Mutational analysis of a nanobody against an XRE-family transcriptional regulator

The target is a transcriptional regulator with an XRE-family helix-turn-helix domain. The site modelled for the nanobody is almost entirely helical and combines hydrophobic side chains with charged and polar ones. All structures and effects on binding described here come from computation rather than measurement.

Target sequence: MRPRNNAAMQRYREEYHRCCGDLVRQLRTEKGWSLADFSRETGISVPWLRKFEENRLTTNYSMRLQMQMVQALGFGVMEIHQFYKRVDEMTETSVGPPPWLINNKKERTSKMGGSDRGSS

Starting nanobody (VHH) sequence: QVQLQESGGGLVQSGGSLRLSCAASRNILLLDEVGWYRQAPGNQRELVASITFGGDTKYVDSVKGRFTISRDIAENTVYLQMNSLNPEDTAVYYCKGSLDLARFGFDYWGKGTQVTVSS

Modelled complex:
């Protein structure tokens, strides 16, 4: 079965990464850190960090790298969910809820003719 | 750093309207809440209206029904529509944004814009 939200999923992912980069950059700058300082604290290269904050990375990156950055900013094990919750909230406010979590209303979906008709 | 810049103030006759704008230099969704505060000479700065990043609004009683706070997320701007103005609304109006996340707490203030309502 082919998901009909492929473009919506991509739009959500792109906005998620933009929001995440925006938040990381904001918190880094509020700490008074240069990118070189951030690189030293995380062990991640300055060019990579710059691309991440500017939303110029074109590939997925590991959760491990994200968590390293977020932990260096001061989010310990008990607090790190607050960072990701904020990114989710920013993303949802910007482009709507995640397409893969939307439970369509059965009546609305069928009236809109949303699923493949099979005769096609 | 988020920077906030107000515009739209000026002189208006009683009963008139103005729309204030607060433009954020960065993604406005970085802010938990954006609000308008006002300060008349000799008074303390007071909240007028606010909007949370989730869209919930609050108003001080003296402006309810007359003022409307709204935002344009794509333009990173918050607006205050002020209708039925009277001379007691005369003040410098300030935009304030706040970011409160885990142990981070930051407030950002604009420089203010003068609103003067003549009798």
């Amino acid at each position: 079965m082919r998901p009909r939200n492929n473009a919506a999923m991509q739009r959500y992912r792109e906005e998620y990464h933009r929001c995440c980069g925006d938040l990381v950059r904001q918190l880094r700058t509020e700490k008074g850190w240069s990118l070189a300082d951030f690189s030293r604290e995380t062990g991640i290269s300055v060019p990579w960090l710059r691309k991440f904050e500017e939303n110029r990375l074109t590939t997925n990156y590991s959760m491990r790298l994200q968590m390293q950055m977020v932990q260096a900013l001061g989010f310990g094990v008990m607090e790190i969910h607050q960072f990701y919750k904020r990114v989710d909230e920013m993303t949802e406010t910007s482009v709507g809820p995640p397409p893969w979590l939307i439970n369509n209303k059965k009546e609305r979906t069928s009236k809109m003719g949303g699923s493949d008709r099979g005769s096609s | 750093q988020v920077q906030l810049q107000e515009s739209g103030g000026g002189l208006v006759q009683s009963g008139g309207s103005l729309r204030l704008s607060c433009a954020a230099s960065r993604n406005i969704l970085l802010l938990d809440e954006v609000g308008w505060y006002r300060q008349a000479p000799g008074n303390q700065r007071e909240l007028v209206a606010s909007i949370t990043f989730g869209g919930d609004t609050k108003y001080v009683d003296s402006v309810k029904g007359r003022f409307t706070i709204s935002r344009d997320i794509a333009e990173n701007t918050v607006y205050l529509q002020m209708n039925s103005l009277n001379p007691e609304d005369t003040a410098v109006y300030y935009c304030k944004g706040s970011l409160d996340l885990a142990r981070f707490g930051f407030d950002y203030w604009g420089k203010g814009t003068q609103v003067t309502v003549s009798s």

Residues are numbered sequentially along each chain, without an antibody numbering scheme. In the starting design, the binder's CDR1 loop lies against target D22, L23, Q26 and M90, CDR2 meets target E89 and M90, and CDR3 extends over target L27, E30, F75 and Q82. Each round mutates the current lead, initially the starting design, and is judged against it.

Round 1 introduces R26E in CDR1 and gives a large predicted loss. Binder R26 hydrogen bonds to target Q26 while sitting near the like charge of target R25. Glutamate might seem a better partner for R25, but the variant cannot be placed on the target with confidence. Repulsion from nearby target D22 is one possible cause.

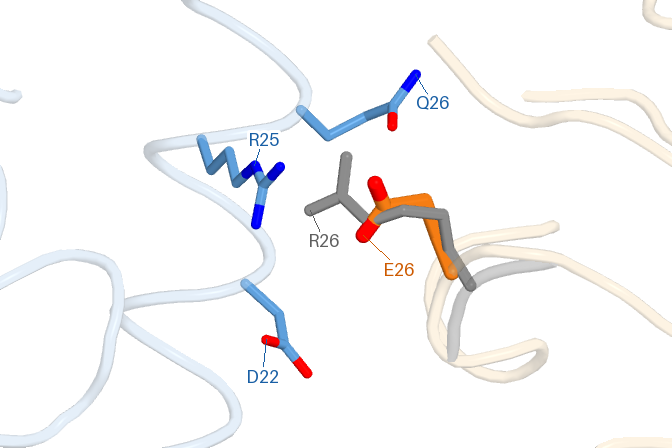
Binder mutation R26E beside target D22, R25 and Q26, with the old side chain in gray, the new one in orange and target residues in blue. These views use one predicted model apiece and draw its polar contacts as dashes; a bond that most other predictions lack is treated as absent in the text.

In round 2, the CDR3 mutation A102L is computed to be unfavorable. Binder A102 rests against target F75 and forms a backbone hydrogen bond to target Q82. Leucine keeps the F75 contact and reaches target E79, but the hydrogen bond disappears, as does the contact of binder L101 with Q82. The extra bulk probably displaces the loop.

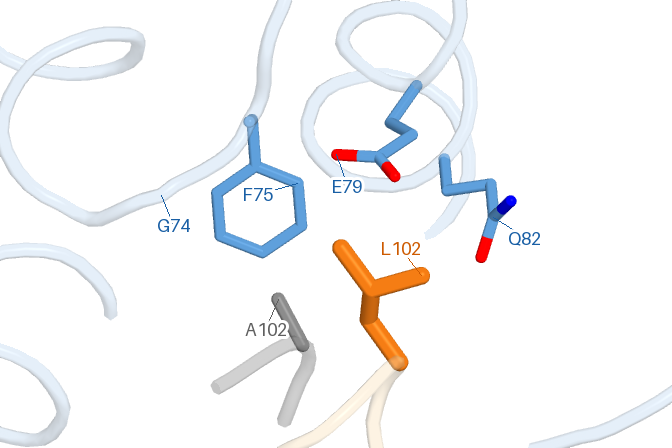
Binder mutation A102L with target G74, F75, E79 and Q82.

F104G, also in CDR3, produces a large predicted loss in round 3. The ring of binder F104 lies against target L27, K31 and F75, and with glycine in its place no reliable binding arrangement emerges. The mutation likely both uncovers a largely hydrophobic patch and loosens the loop.

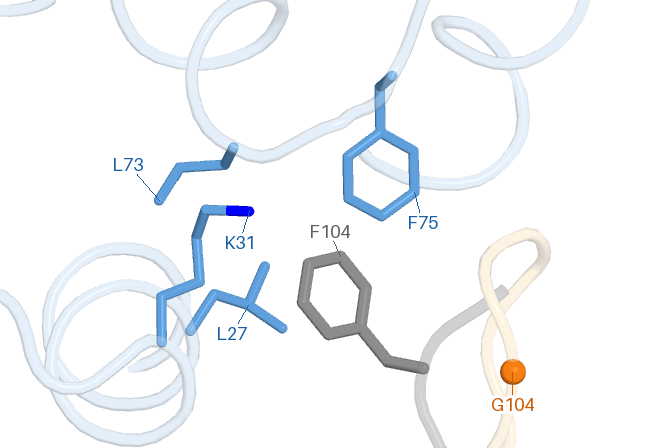
Binder mutation F104G with target L27, K31, L73 and F75.

Round 4 tests R103G, which is computed to be strongly unfavorable. Binder R103 in CDR3 forms a salt bridge with target E79, whereas glycine only grazes target Q82. The lost charge pair may contribute, as may the added freedom of the backbone next to binder F104.

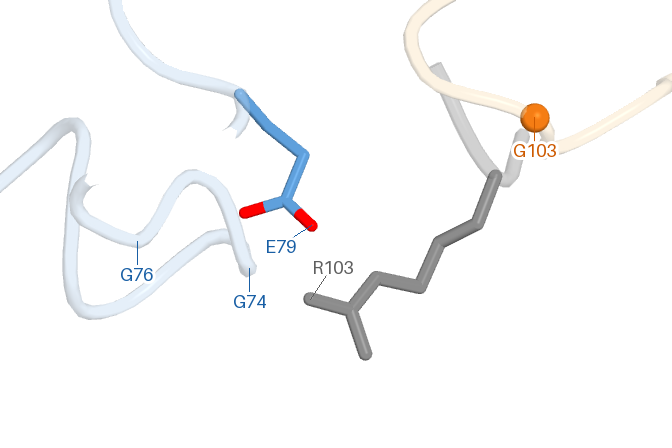
Binder mutation R103G with target G74, G76 and E79.

The CDR1 mutation L30G brings a large predicted loss in round 5. Binder L30 sits among target D22, L23, Q26 and M90, and its backbone hydrogen bonds to target R86. Glycine offers only a backbone hydrogen bond to target Q26. New contacts from binder Q1, V2 and N27 apparently cannot replace a side chain that fills this space.

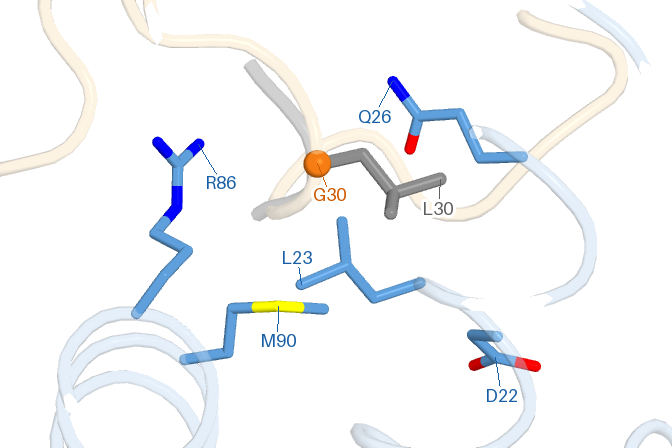
Binder mutation L30G with target D22, L23, Q26, R86 and M90.

Round 6 returns to binder position 26 with R26F, and the result is a predicted loss. The ring lies against target Q26 but cannot reproduce the arginine's hydrogen bond. Elsewhere, binder N27 and F53 gain contacts, while binder L30 leaves target D22 and binder F104 leaves target K31. Neither replacement suggests that simply removing the positive charge near target R25 helps.

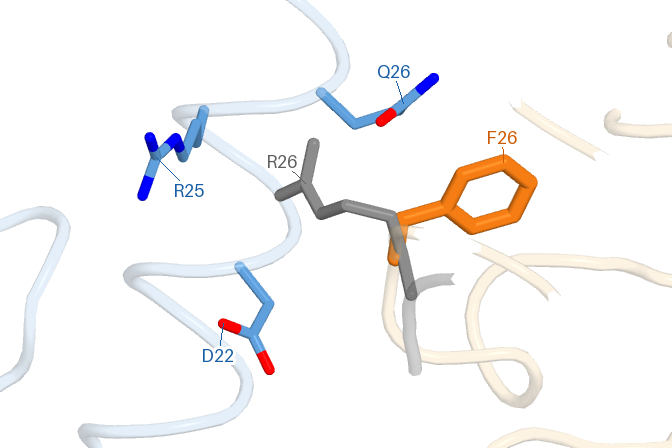
Binder mutation R26F with target D22, R25 and Q26.

In round 7, L99F in CDR3 is computed to be favorable. Binder L99 only skims target Q26, L27 and R86, whereas phenylalanine settles against target L23, Q26 and L27. The larger ring plausibly fills a gap over the target leucines. Binder R26 loses its hydrogen bond to target Q26, and the backbone of binder Q1 gains one to target T29. This variant becomes the current lead.

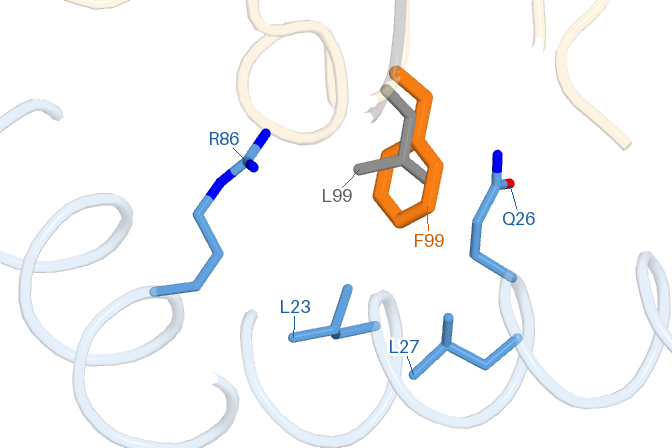
Binder mutation L99F with target L23, Q26, L27 and R86.

G54R in CDR2 leaves predicted binding essentially unchanged in round 8 and is not kept. Binder G54 has no persistent contact with the target, and arginine adds a salt bridge to target E89. The cost of desolvating and ordering a long charged side chain may cancel the attraction.

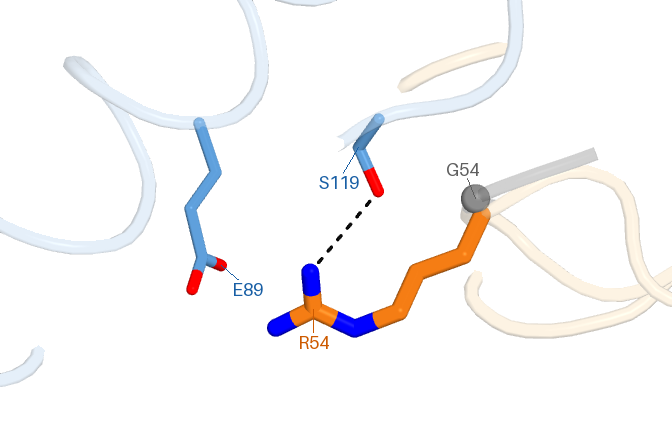
Binder mutation G54R with target E89 and S119.

Round 9 introduces L30E, with a large predicted loss. The contacts of binder L30 with target D22, L23, Q26 and M90 give way to a complex too uncertain to interpret. A carboxylate would be expected to fit poorly between hydrophobic L23 and M90 and beside acidic D22.

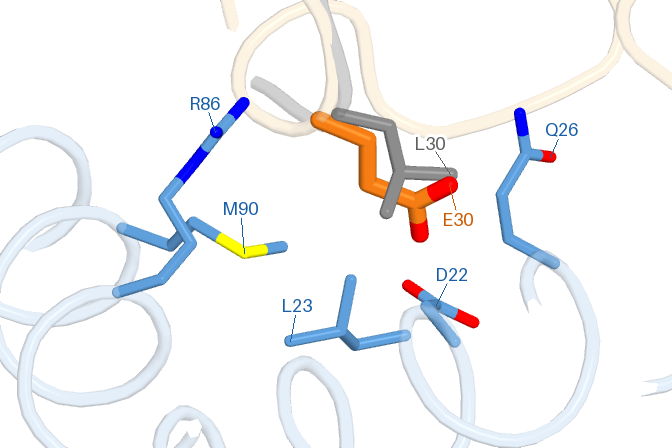
Binder mutation L30E, superimposed on the earlier design's pose, with target D22, L23, Q26, R86 and M90.

The CDR3 mutation F106T yields a predicted gain in round 10. Binder F106 leans on target E30, whereas threonine hydrogen bonds to it, and a hydroxyl is probably the better match for this carboxylate. Binder F99 and F104 also come into contact with E30, although binder Y108 no longer rests against it and binder Q1 loses its bond to target T29. F106T joins L99F in the current lead.

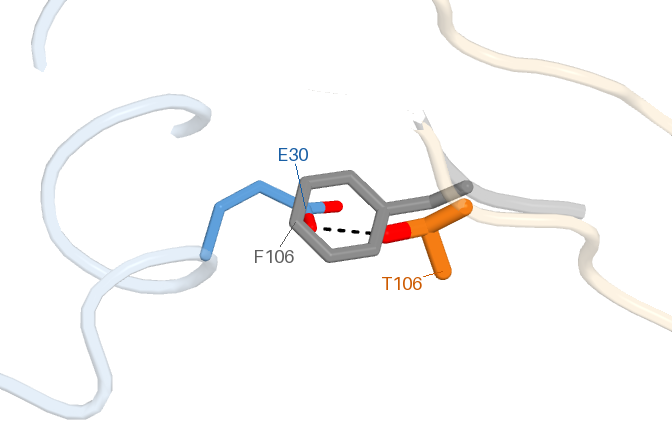
Binder mutation F106T with target E30.

In round 11, G54S is computed to be neutral and is not carried forward. Neither glycine nor serine at this binder position engages the target consistently, so the added hydroxyl appears to have no partner.

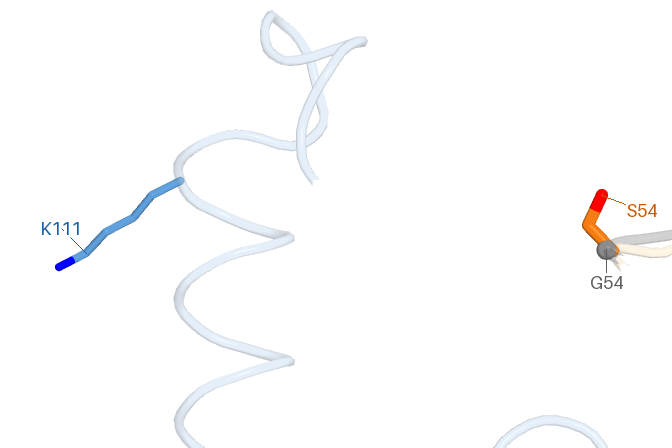
Binder mutation G54S with target K111.

Round 12 tests F99Y and gives a large predicted loss. Binder F99 now contacts target L23, Q26, L27 and E30, but tyrosine keeps only Q26 and L27. Target E30 also loses its contact with binder F104 and its hydrogen bond with binder T106. The added hydroxyl seems to be poorly accommodated in this snug, partly hydrophobic space, disturbing the rest of CDR3.

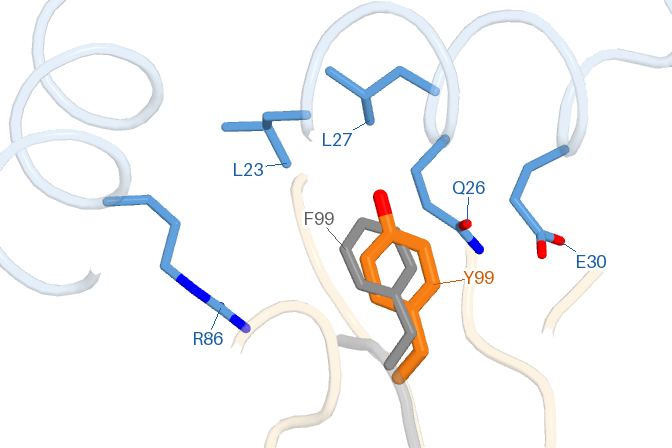
Binder mutation F99Y with target L23, Q26, L27, E30 and R86.

G54R recurs in round 13, now alongside F106T, and makes no appreciable difference to predicted binding. Arginine again pairs with target E89 where glycine has no lasting contact, showing that an added salt bridge need not improve a design. The current lead keeps G54.

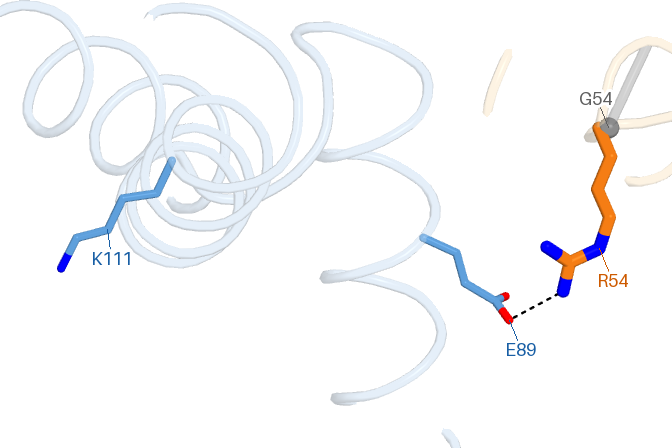
Binder mutation G54R with target E89 and K111.

In round 14, the CDR2 mutation F53L is computed to be favorable. In the current lead, binder F53 touches target E89, M90 and T93, while leucine touches only E89. Binder framework residue I73 gains a contact with T93, and binder L29 loses a backbone hydrogen bond to target R86. The smaller side chain may let the framework approach, but the contacts do not clearly explain the result. F53L is added to the current lead.

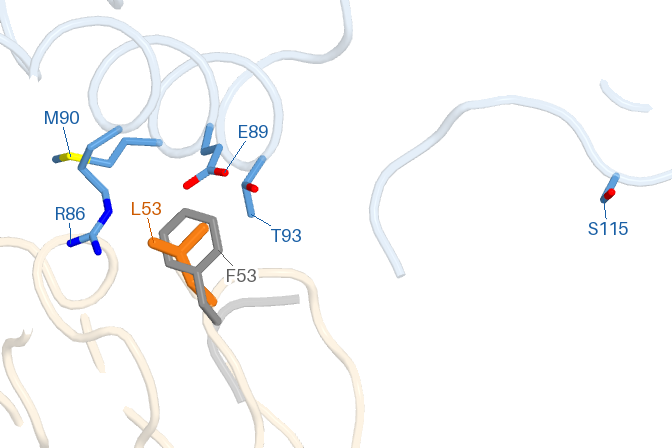
Binder mutation F53L with target R86, E89, M90, T93 and S115.

Round 15 introduces D56T in CDR2, and predicted binding stays about level. Neither side chain makes a sustained contact with the target, which probably explains why removing the charge matters little. The mutation is not retained.

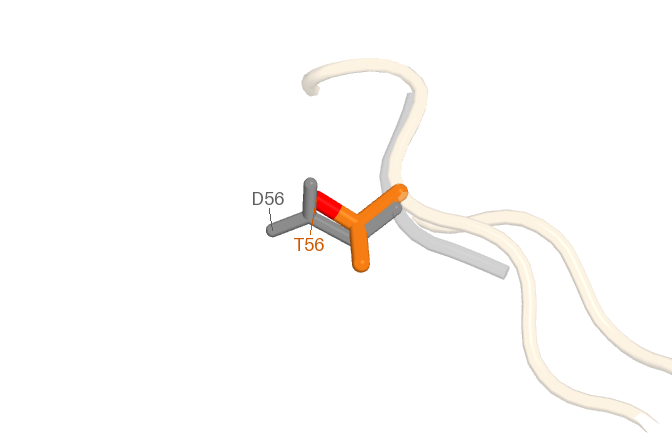
Binder mutation D56T, with no target residue near enough to be drawn.

L30Y is computed to be strongly unfavorable in round 16. Binder L30 contacts target D22, L23, Q26 and M90, whereas tyrosine retains only Q26 and adds a backbone hydrogen bond to target R86. Binder R26, L53 and R103 gain polar contacts, but binder F99 loses target Q26. Together with the glycine and glutamate variants, this suggests a space suited to a medium-sized hydrophobic side chain.

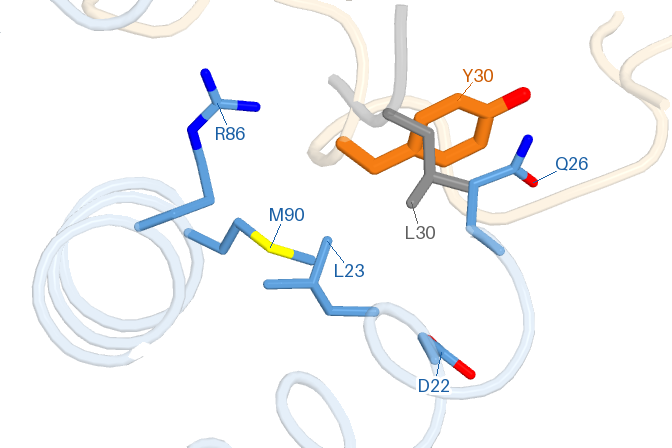
Binder mutation L30Y with target D22, L23, Q26, R86 and M90.

In round 17, A102G gives neither a clear predicted gain nor a loss, and is not kept. Binder A102 rests on target F75 and hydrogen bonds through its backbone to target Q82, while glycine only brushes them. Those contacts thus appear dispensable, which points to bulk as the likelier problem with A102L.

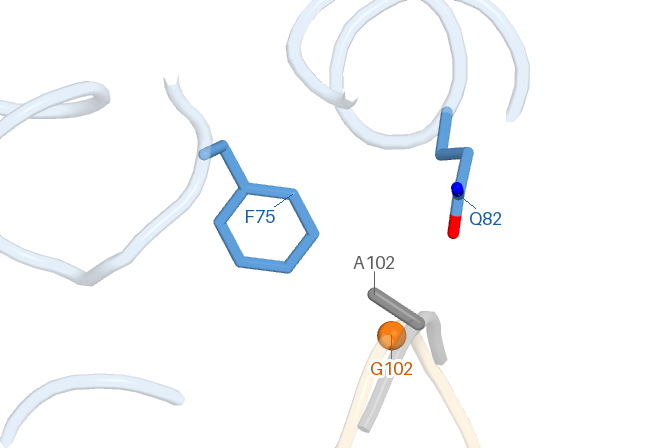
Binder mutation A102G with target F75 and Q82.

The best design overall is the lead from round 14, carrying F53L, L99F and F106T. It shows a large predicted gain over the starting design, and its interface is modelled with confidence.

Final nanobody sequence: QVQLQESGGGLVQSGGSLRLSCAASRNILLLDEVGWYRQAPGNQRELVASITLGGDTKYVDSVKGRFTISRDIAENTVYLQMNSLNPEDTAVYYCKGSFDLARFGTDYWGKGTQVTVSS

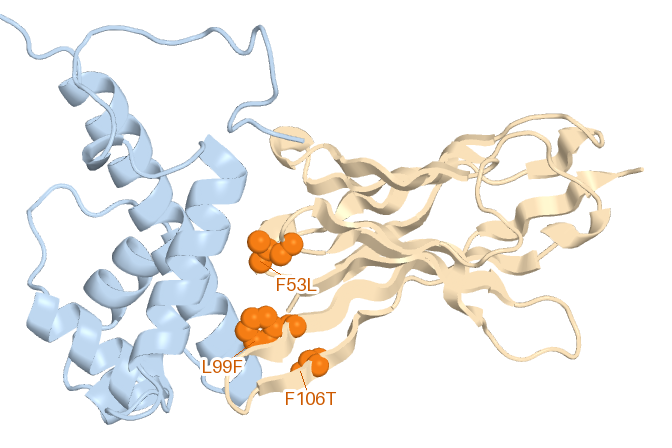
The whole final complex, with the target in pale blue, the binder in pale orange and the side chains that differ from the start as orange spheres.

Against this target, the predictions favor a closely fitted hydrophobic core. On the binder, that means leucine at position 30 against target L23 and M90, phenylalanine at 99 over target L23 and L27, and phenylalanine at 104 against target L27 and F75. Binder L29 and L101 extend this surface in the model, though neither is tested. Around the core, the predictions favor a small hydrogen-bonding threonine at binder position 106 facing target E30, leucine over phenylalanine at 53, and a small residue at 102. Further untested polar contacts link binder N27 to target D22, binder D32 to target R86, and binder Y108 to target Q26 and E30. Arginine is preferred to the replacements tried at binder positions 26 and 103, even though R26 remains near a like charge and the R103 salt bridge is absent from the final interface.

The predictions disfavor glycine at binder positions 30, 103 and 104, glutamate or an aromatic residue at 26 or 30, a ring hydroxyl at 99, and added bulk at 102. The substitutions tried at binder positions 54 and 56 offer no computed benefit, even when they add a salt bridge.